# Fitting a minibinder to an ACT domain, one side chain at a time

A tyrosine stands out on the target, an ACT domain-containing protein from Bacteroidales. Its ring offers a surface for packing and its hydroxyl a partner for hydrogen bonds, on a patch of strands and loops that mixes greasy and charged residues.

The target sequence is: MTVNQISIFLENKYGKLSEILALLAEEKIRIIAATVADTSEYGILRIIVSDPQKAYKILKGNNVSANLTDVLAIVTNSCAGSFAQTLSCFTKAGVSIEYMYCFSANEKSILILRTNNREAAREVIRRQNLEYICESDLIKL

The starting 82-residue minibinder is: GSEEKAREVAREVVKNLSKEALERVKRVLRKAVEAMNSGKHSVDEGRLALRHVLERSGLRIKKVDDLSKEELEALLRLLEQQ

The predicted pose of the binder on its target:
């Protein structure tokens, strides 16, 4: 029910982001979505990629500090209010959201959710019959 | 309790790192705690930052991967007392 995001430690320096992206491109790994959450001392690059296990191995083999992080990928439509409606399903059920971001793929809007209560979030998905993306779907995006 | 893991990690850090490396660890951990408290980073990202800066100094501590947010905060307090 989850997909693996890769969370990558970024030195707060020139060229590190470019260098990481070039490593993945050389191995033909597609970046489906990316966002950066930084501080004044470092950043965290969060990516959704076509092959997270291969990407993780490449990063580790090149001394890039990274984690595989389980996230939920919920499909929403592009109608006004659909993100708020989808998110409210989780908040009304008392599911705490640590962070979220979204992207578009194949004319669908995809909401990425990180939560510390994955079992409660899975129950919301089942009860509300929400559409989600599995790990195996990532290559098709 | 809640500080036991933090104390064990702090002891290993202080024992094994130079003063310069310890200051680098404290700077990164301070920002990781701030980011976790503001909701900007998750706890696993705070652990990632701490693991990275320790490993850059040649120190690998498995307990870092199990630290809670509260234990990371406690670790920072303990290291700031050094």
């Amino acid at each position: 029910m989850t997909v693996n995001q890769i969370s990558i430690f970024l030195e707060n320096k020139y060229g590190k982001l470019s260098e990481i992206l070039a490593l993945l491109a050389e191995e033909k790994i597609r970046i489906i979505a990316a966002t950066v959450a930084d501080t004044s001392e470092y950043g965290i690059l969060r990516i959704i990629v076509s092959d997270p296990q291969k990407a993780y191995k490449i990063l580790k083999g090149n001394n890039v500090s990274a984690n595989l992080t389980d996230v939920l990928a919920i499909v929403t439509n592009s109608c006004a209010g659909s993100f708020a409606q989808t998110l409210s399903c989780f908040t009304k059920a008392g599911v705490s959201i640590e962070y979220m971001y979204c992207f578009s793929a194949n004319e669908k809007s995809i909401l990425i959710l990180r939560t510390n209560n994955r079992e409660a979030a899975r129950e919301v998905i089942r009860r509300q019959n929400l559409e989600y993306i599995c790990e195996s779907d990532l290559i098709k995006l | 309790g809640s500080e036991e893991k933090a104390r064990e990690v702090a002891r290993e850090v202080v024992k094994n790192l130079s003063k310069e490396a310890l200051e680098r660890v404290k700077r990164v951990l301070r920002k990781a705690v701030e980011a976790m408290n503001s909701g900007k980073h998750s706890v696993d990202e705070g652990r990632l930052a701490l693991r990275h800066v320790l490993e850059r100094s040649g120190l690998r501590i498995k307990k870092v991967d199990d630290l809670s947010k509260e234990e990371l905060e406690a670790l920072l307090r303990l290291l700031e007392q050094q």

That tyrosine is target Tyr42, and the binder meets its neighborhood with helix 2, helix 3 and the loop between them. All structures here are modelled, and all binding effects are computed from them rather than measured. Each variant makes one replacement in the best design so far and is compared with it.

## 1. Ala32 to Leu

Problem: Binder Ala32, in helix 2, only grazes target Tyr42. What does a larger leucine do?

Solution: The variant is predicted to bind worse. Leucine finds no lasting partner, and binder Lys40 loses its hydrogen bonds to target Asp38 and Arg46. The bulk may displace the nearby loop.

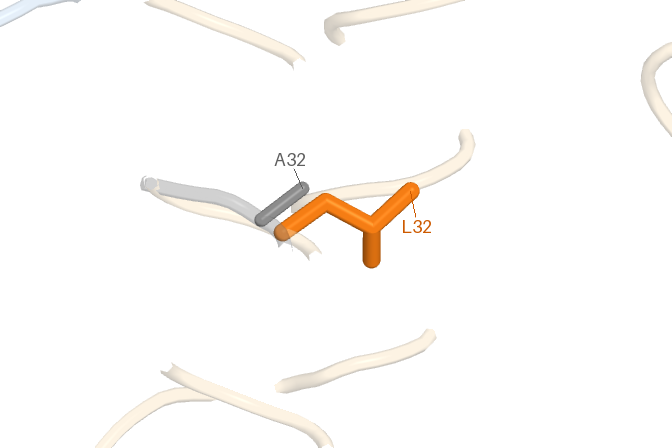
Ala32 to Leu, with the old binder overlaid on the new pose, the old side chain gray and the new orange; target residues, blue elsewhere, are too distant to draw. Only one of the repeated predictions is pictured each time, with dashes for its possible hydrogen bonds; only those that persist from model to model count as bonds in the text.

## 2. Glu45 to Phe

Problem: In helix 3, binder Glu45 forms a salt bridge with target Arg46, hydrogen-bonds to Ser7 and touches Ile44. How does phenylalanine compare?

Solution: It brings a predicted loss. The ring lies against target Phe9, Tyr42, Gly43 and Ile44, but this apparently cannot repay the missing polar interactions.

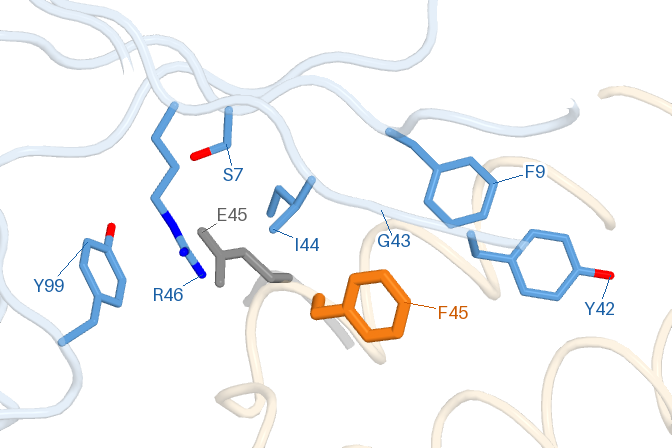
Glu45 to Phe, with target Phe9, Tyr42, Ile44 and Arg46.

## 3. His52 to Trp

Problem: Binder His52, in helix 3, rests on target Phe9 and hydrogen-bonds to Glu11 and Ser65. What happens with tryptophan?

Solution: The predicted effect is strongly negative. Tryptophan touches the same residues without the hydrogen bonds, suggesting that histidine's well-placed nitrogens matter more than ring area.

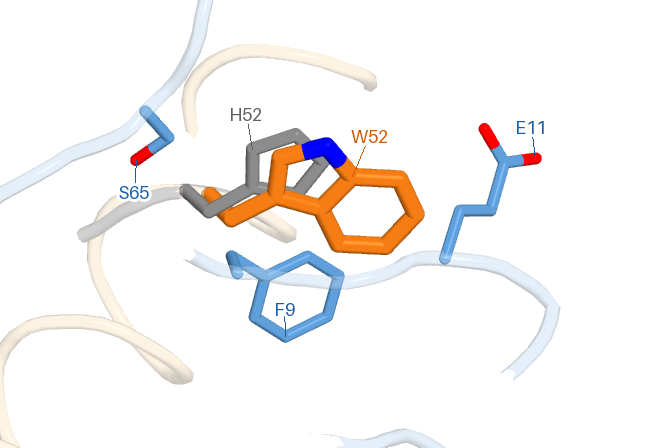
His52 to Trp, beside target Phe9, Glu11 and Ser65.

## 4. Glu45 to Leu

Problem: Binder Glu45 touches target Ile44 while pairing with Arg46. What if it becomes a nonpolar leucine?

Solution: This is expected to hurt badly. No reliable binding arrangement emerges, so there are no contacts to interpret, though the lost charge may contribute.

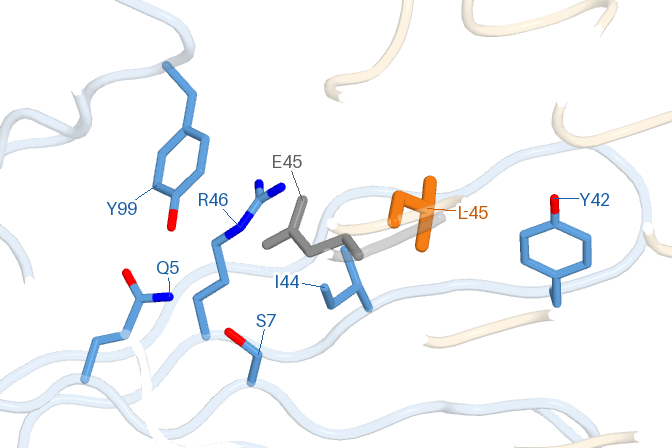
Glu45 to Leu, with target Ser7, Ile44 and Arg46.

## 5. Leu48 to Phe

Problem: Binder Leu48, in helix 3, nestles against target Ser7 through Phe9 and Ser65 through Asn67. How does phenylalanine fare?

Solution: Predicted binding is about the same. The ring covers the same residues, so there seems to be room for it but little reward. Leucine stays.

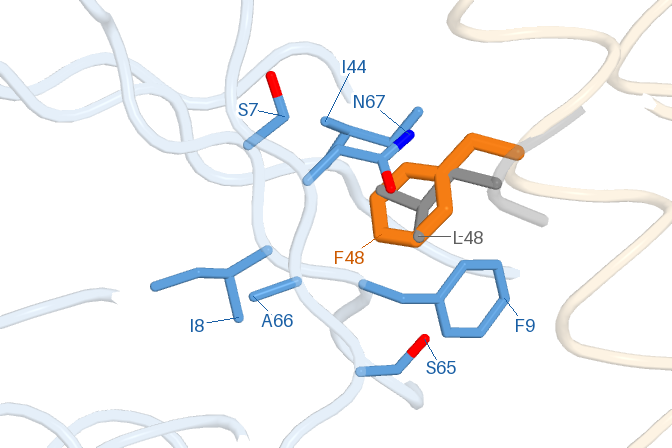
Leu48 to Phe, among target Ser7, Phe9, Ser65 and Asn67.

## 6. Leu48 to Tyr

Problem: The target patch under binder Leu48 includes polar Ser7 and Ser65. What does tyrosine make of it?

Solution: The replacement is expected to hurt. Tyrosine hydrogen-bonds to the target backbone at Ser7, Phe9 and Ser65, but binder Asp44 loses its bonds to target Asn67 and Thr69. Accommodating the hydroxyl may cost more than it returns.

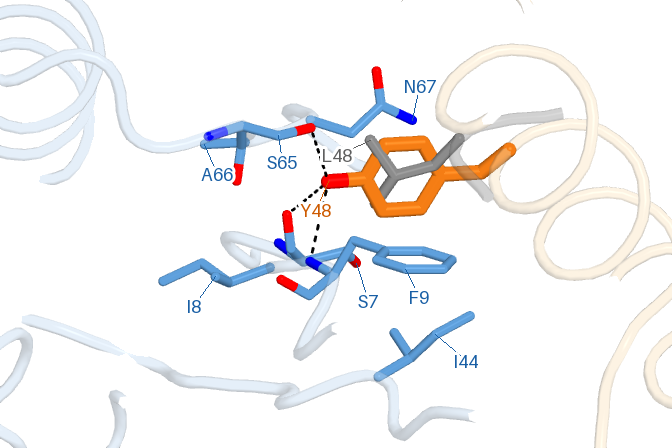
Leu48 to Tyr, with target Ser7, Phe9 and Ser65.

## 7. Gly39 to Pro

Problem: Binder Gly39, in the loop, just brushes target Glu98. What follows from a more rigid proline?

Solution: A large predicted loss follows. Proline leans on target Glu98, while binder Lys40 and His41 lose hydrogen bonds to the target backbone at Asp38 and Ala37. Glycine probably permits a loop shape that proline resists.

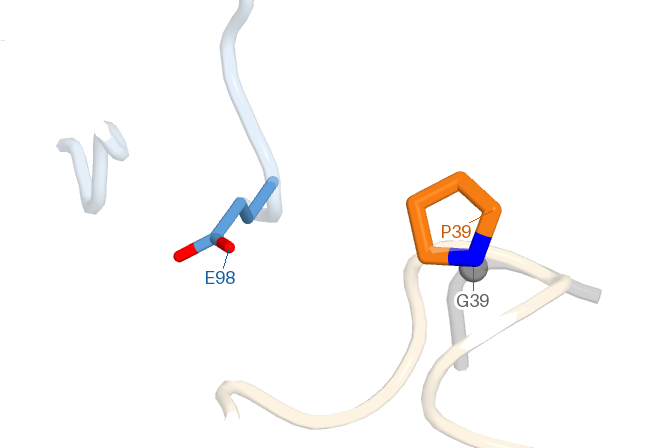
Gly39 to Pro, next to target Glu98.

## 8. His41 to Phe

Problem: Binder His41, in the loop, touches target Ala37, Tyr42 and Ile44, hydrogen-bonding to the Ala37 backbone and to Tyr42. How does phenylalanine do?

Solution: It gives a predicted gain and is carried forward. The ring gives up the hydrogen bonds, keeps the packing and reaches target Thr39, while binder Val28 and Lys31 gain contacts with target Tyr42. A nonpolar ring likely suits this largely hydrophobic niche.

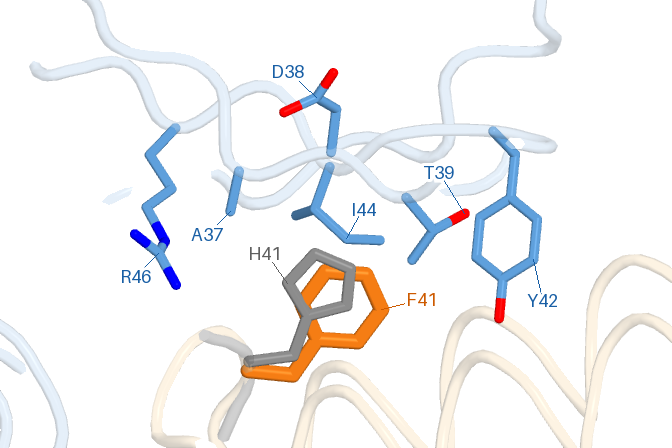
His41 to Phe, among target Ala37, Thr39, Tyr42 and Ile44.

## 9. Arg56 to Lys

Problem: Binder Arg56, in helix 3, forms a salt bridge with target Glu11. Does lysine behave differently?

Solution: The predicted effect is neutral. Lysine carries the same charge and makes the same bridge, and arginine is retained.

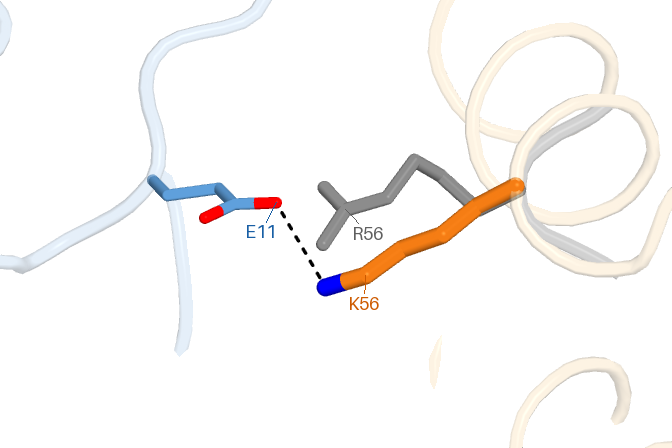
Arg56 to Lys, with target Glu11.

## 10. Leu48 to Met

Problem: Binder Leu48 now touches target Ser7, Ile8 and Ser65 through Asn67. What about a flexible methionine?

Solution: This variant is predicted to bind worse. Methionine reaches target Phe9 and Ile44 but leaves Ser65. The contacts offer no clear explanation, though ordering a flexible chain may carry a cost.

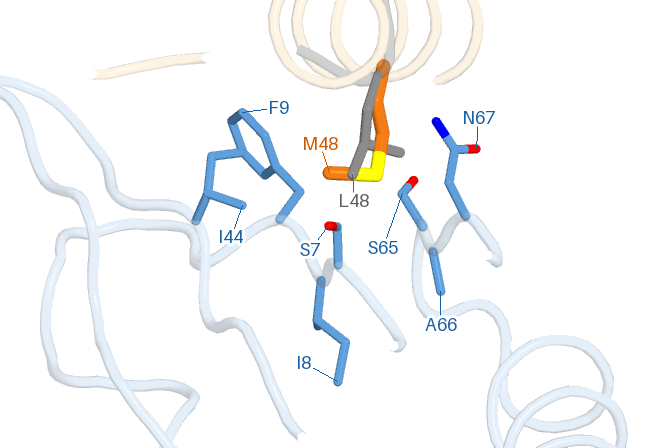
Leu48 to Met, with target Phe9, Ile44 and Ser65.

## 11. Arg27 to Tyr

Problem: Binder Arg27, in helix 2, lies against target Glu41. What changes with tyrosine?

Solution: Predicted binding hardly moves, so arginine stays. Tyrosine hydrogen-bonds to target Glu41 and touches Tyr42, but binder Lys31 lets go of target Thr39 and Ser40. These changes may cancel.

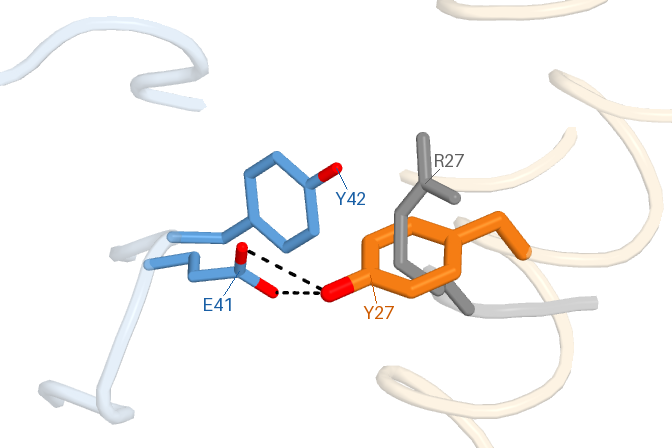
Arg27 to Tyr, beside target Glu41 and Tyr42.

## 12. Ala32 to Val

Problem: In the best design so far, the backbone of binder Ala32 hydrogen-bonds to target Tyr42. How does valine compare?

Solution: No real change is predicted, and alanine remains. Valine makes no persistent target contact, which suggests that extra bulk here has little to grip.

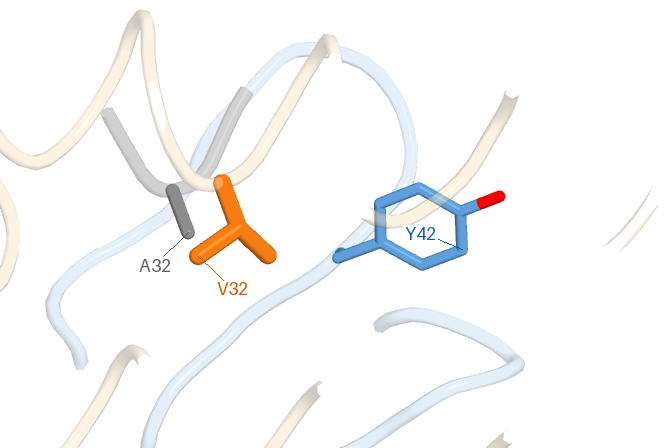
Ala32 to Val, with target Tyr42.

## 13. Glu45 to Ala

Problem: Binder Glu45 still touches target Ile44 and pairs with Arg46. What does trimming it to alanine do?

Solution: The predicted effect is negative. Alanine keeps the contact with target Ile44 but cannot form the salt bridge, again pointing to a role for the charge.

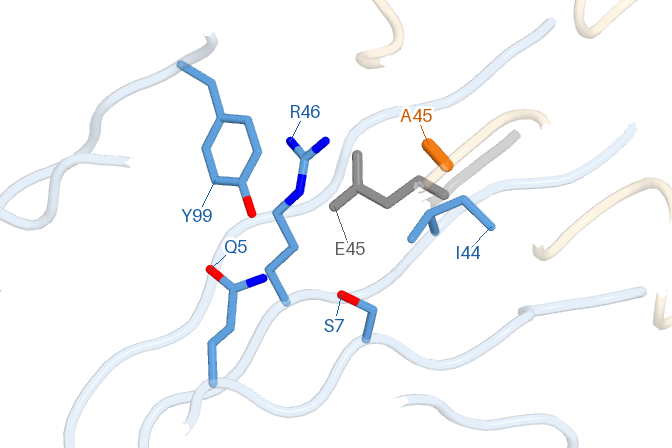
Glu45 to Ala, near target Ile44 and Arg46.

## 14. Glu45 to Asp

Problem: Binder Glu45 reaches target Ile44 and Arg46 with a long acidic side chain. What if it becomes aspartate, one carbon shorter?

Solution: The replacement is expected to help, and it joins Phe41 in the best design so far. Aspartate keeps the packing and the salt bridge, although binder Asp44 loses hydrogen bonds to target Asn67 and Thr69. No new contact explains the gain; perhaps a shorter chain is easier to hold in place.

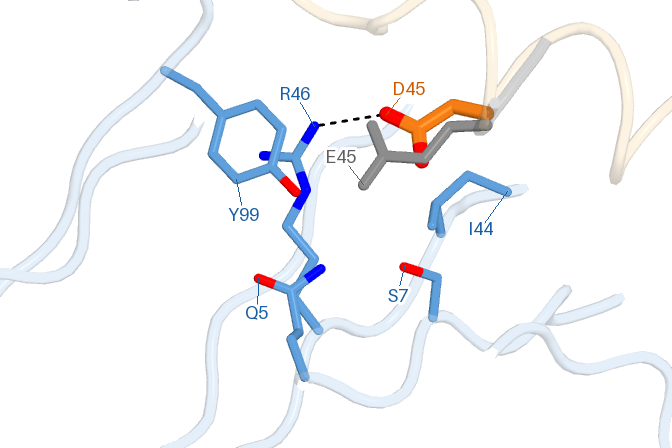
Glu45 to Asp, near target Ile44 and Arg46.

## 15. Leu48 to Ile

Problem: Binder Leu48 now rests on target Ser7, Ile8, Ile44 and Ser65 through Asn67. Does switching to its isomer matter?

Solution: Isoleucine brings a predicted loss. It picks up target Phe9 but drops Ile8, Ser65 and Ala66. Branching closer to the backbone probably fits this patch less well.

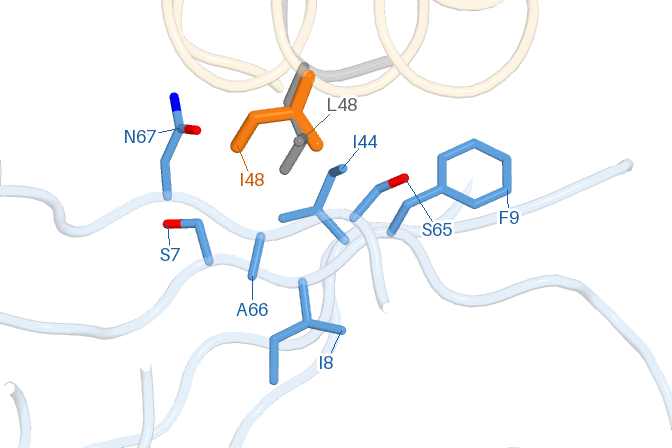
Leu48 to Ile, with target Ile8, Phe9, Ser65 and Ala66.

## 16. Phe41 to Pro

Problem: Binder Phe41 sits among target Ala37, Thr39, Tyr42 and Ile44. How does proline fare in this loop position?

Solution: The variant is predicted to bind far worse, and its placement on the target is uncertain. Removing the aromatic ring and constraining the backbone could both contribute.

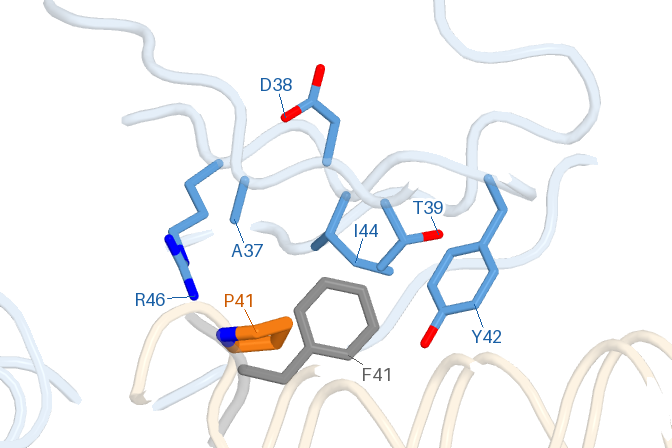
Phe41 to Pro, with target Ala37, Thr39, Tyr42 and Ile44.

## 17. Phe41 to Val

Problem: Binder Phe41 fills the niche beside target Tyr42 and Ile44. What happens with valine, also hydrophobic but smaller?

Solution: The predicted loss is large. Valine only skims target Ala37, Ile44 and Arg46, so hydrophobicity without reach appears insufficient.

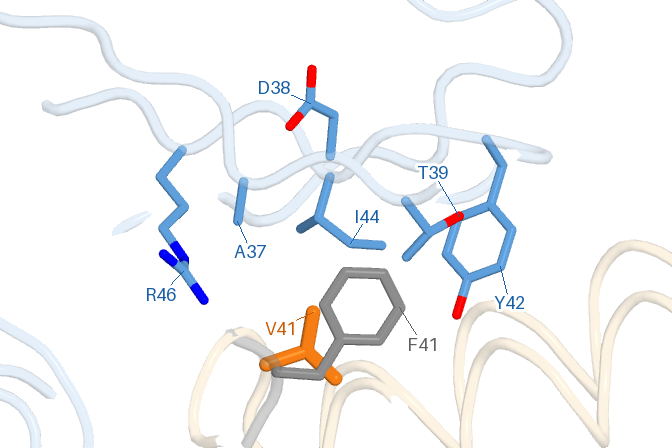
Phe41 to Val, with target Ala37, Tyr42, Ile44 and Arg46.

## 18. Ser42 to Gly

Problem: Binder Ser42, in the loop, makes only glancing contact with target Arg46, Glu98 and Tyr99. What does removing its side chain do?

Solution: Predicted binding holds roughly level, and serine is kept. Glycine is just as loosely engaged, suggesting that the serine side chain contributes little.

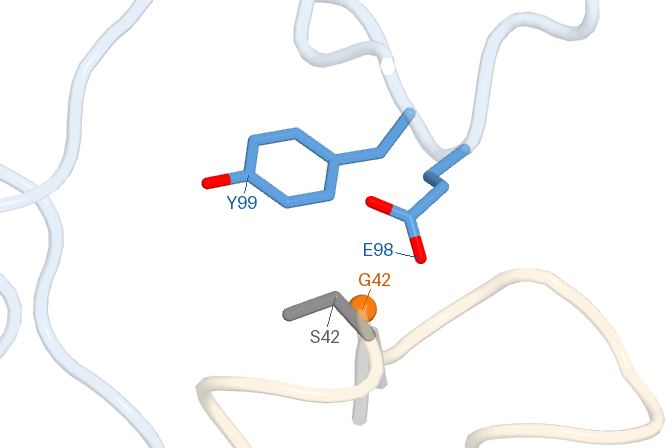
Ser42 to Gly, near target Glu98 and Tyr99.

## 19. Arg56 to Ala

Problem: Binder Arg56 still pairs with target Glu11. What is the effect of an uncharged alanine?

Solution: Little difference is predicted, so the replacement is not adopted. The salt bridge disappears with nothing in its place, implying that it adds little, perhaps because water competes for these charges.

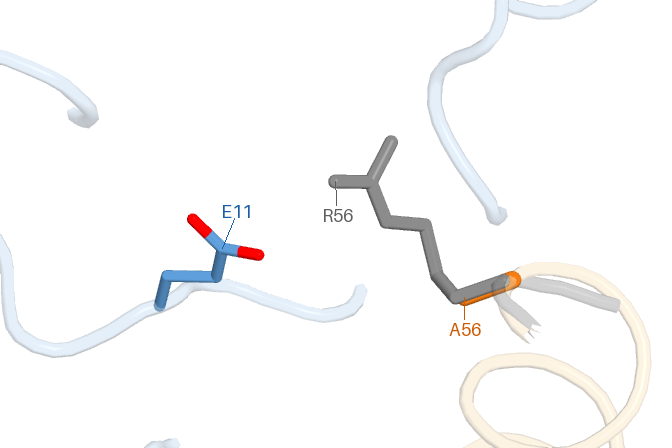
Arg56 to Ala, with target Glu11.

## What this target wants

The best design overall carries His41 to Phe and Glu45 to Asp. It is predicted to bind far better than the starting design, and its interface is modelled with confidence.

Its sequence is: GSEEKAREVAREVVKNLSKEALERVKRVLRKAVEAMNSGKFSVDDGRLALRHVLERSGLRIKKVDDLSKEELEALLRLLEQQ

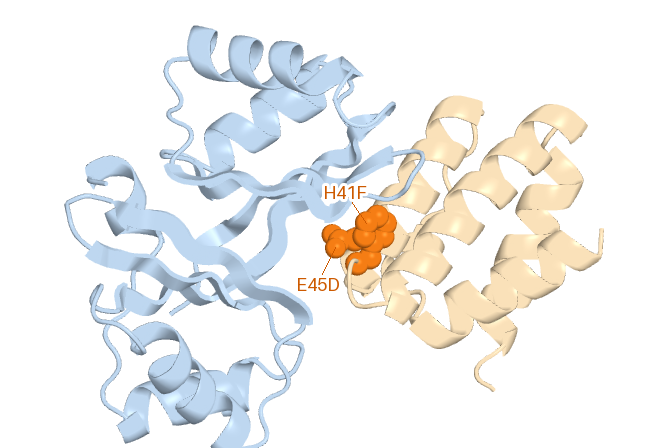
The whole final complex, with the target pale blue, the binder pale orange and the replaced side chains, Phe41 and Asp45, as orange spheres.

The predictions favor a large, nonpolar ring at binder position 41, set against target Ala37, Thr39, Tyr42 and Ile44. At binder position 45 they favor an acid facing target Arg46, with aspartate ahead of glutamate. Further along helix 3, leucine suits position 48, where phenylalanine is tolerated, and histidine suits position 52, where it hydrogen-bonds to target Glu11 and Ser65. Binder positions 27, 42 and 56 appear indifferent to the replacements tried.

On the binder, the predictions argue against proline at 39 or 41, valine at 41, nonpolar residues at 45, leucine at 32, tryptophan at 52, and tyrosine, methionine or isoleucine at 48. Added contacts alone are a poor guide. What the predictions favor is a well-filled niche beside target Tyr42, a short acid beside target Arg46, and a binder loop free to take the shape that presents its ring.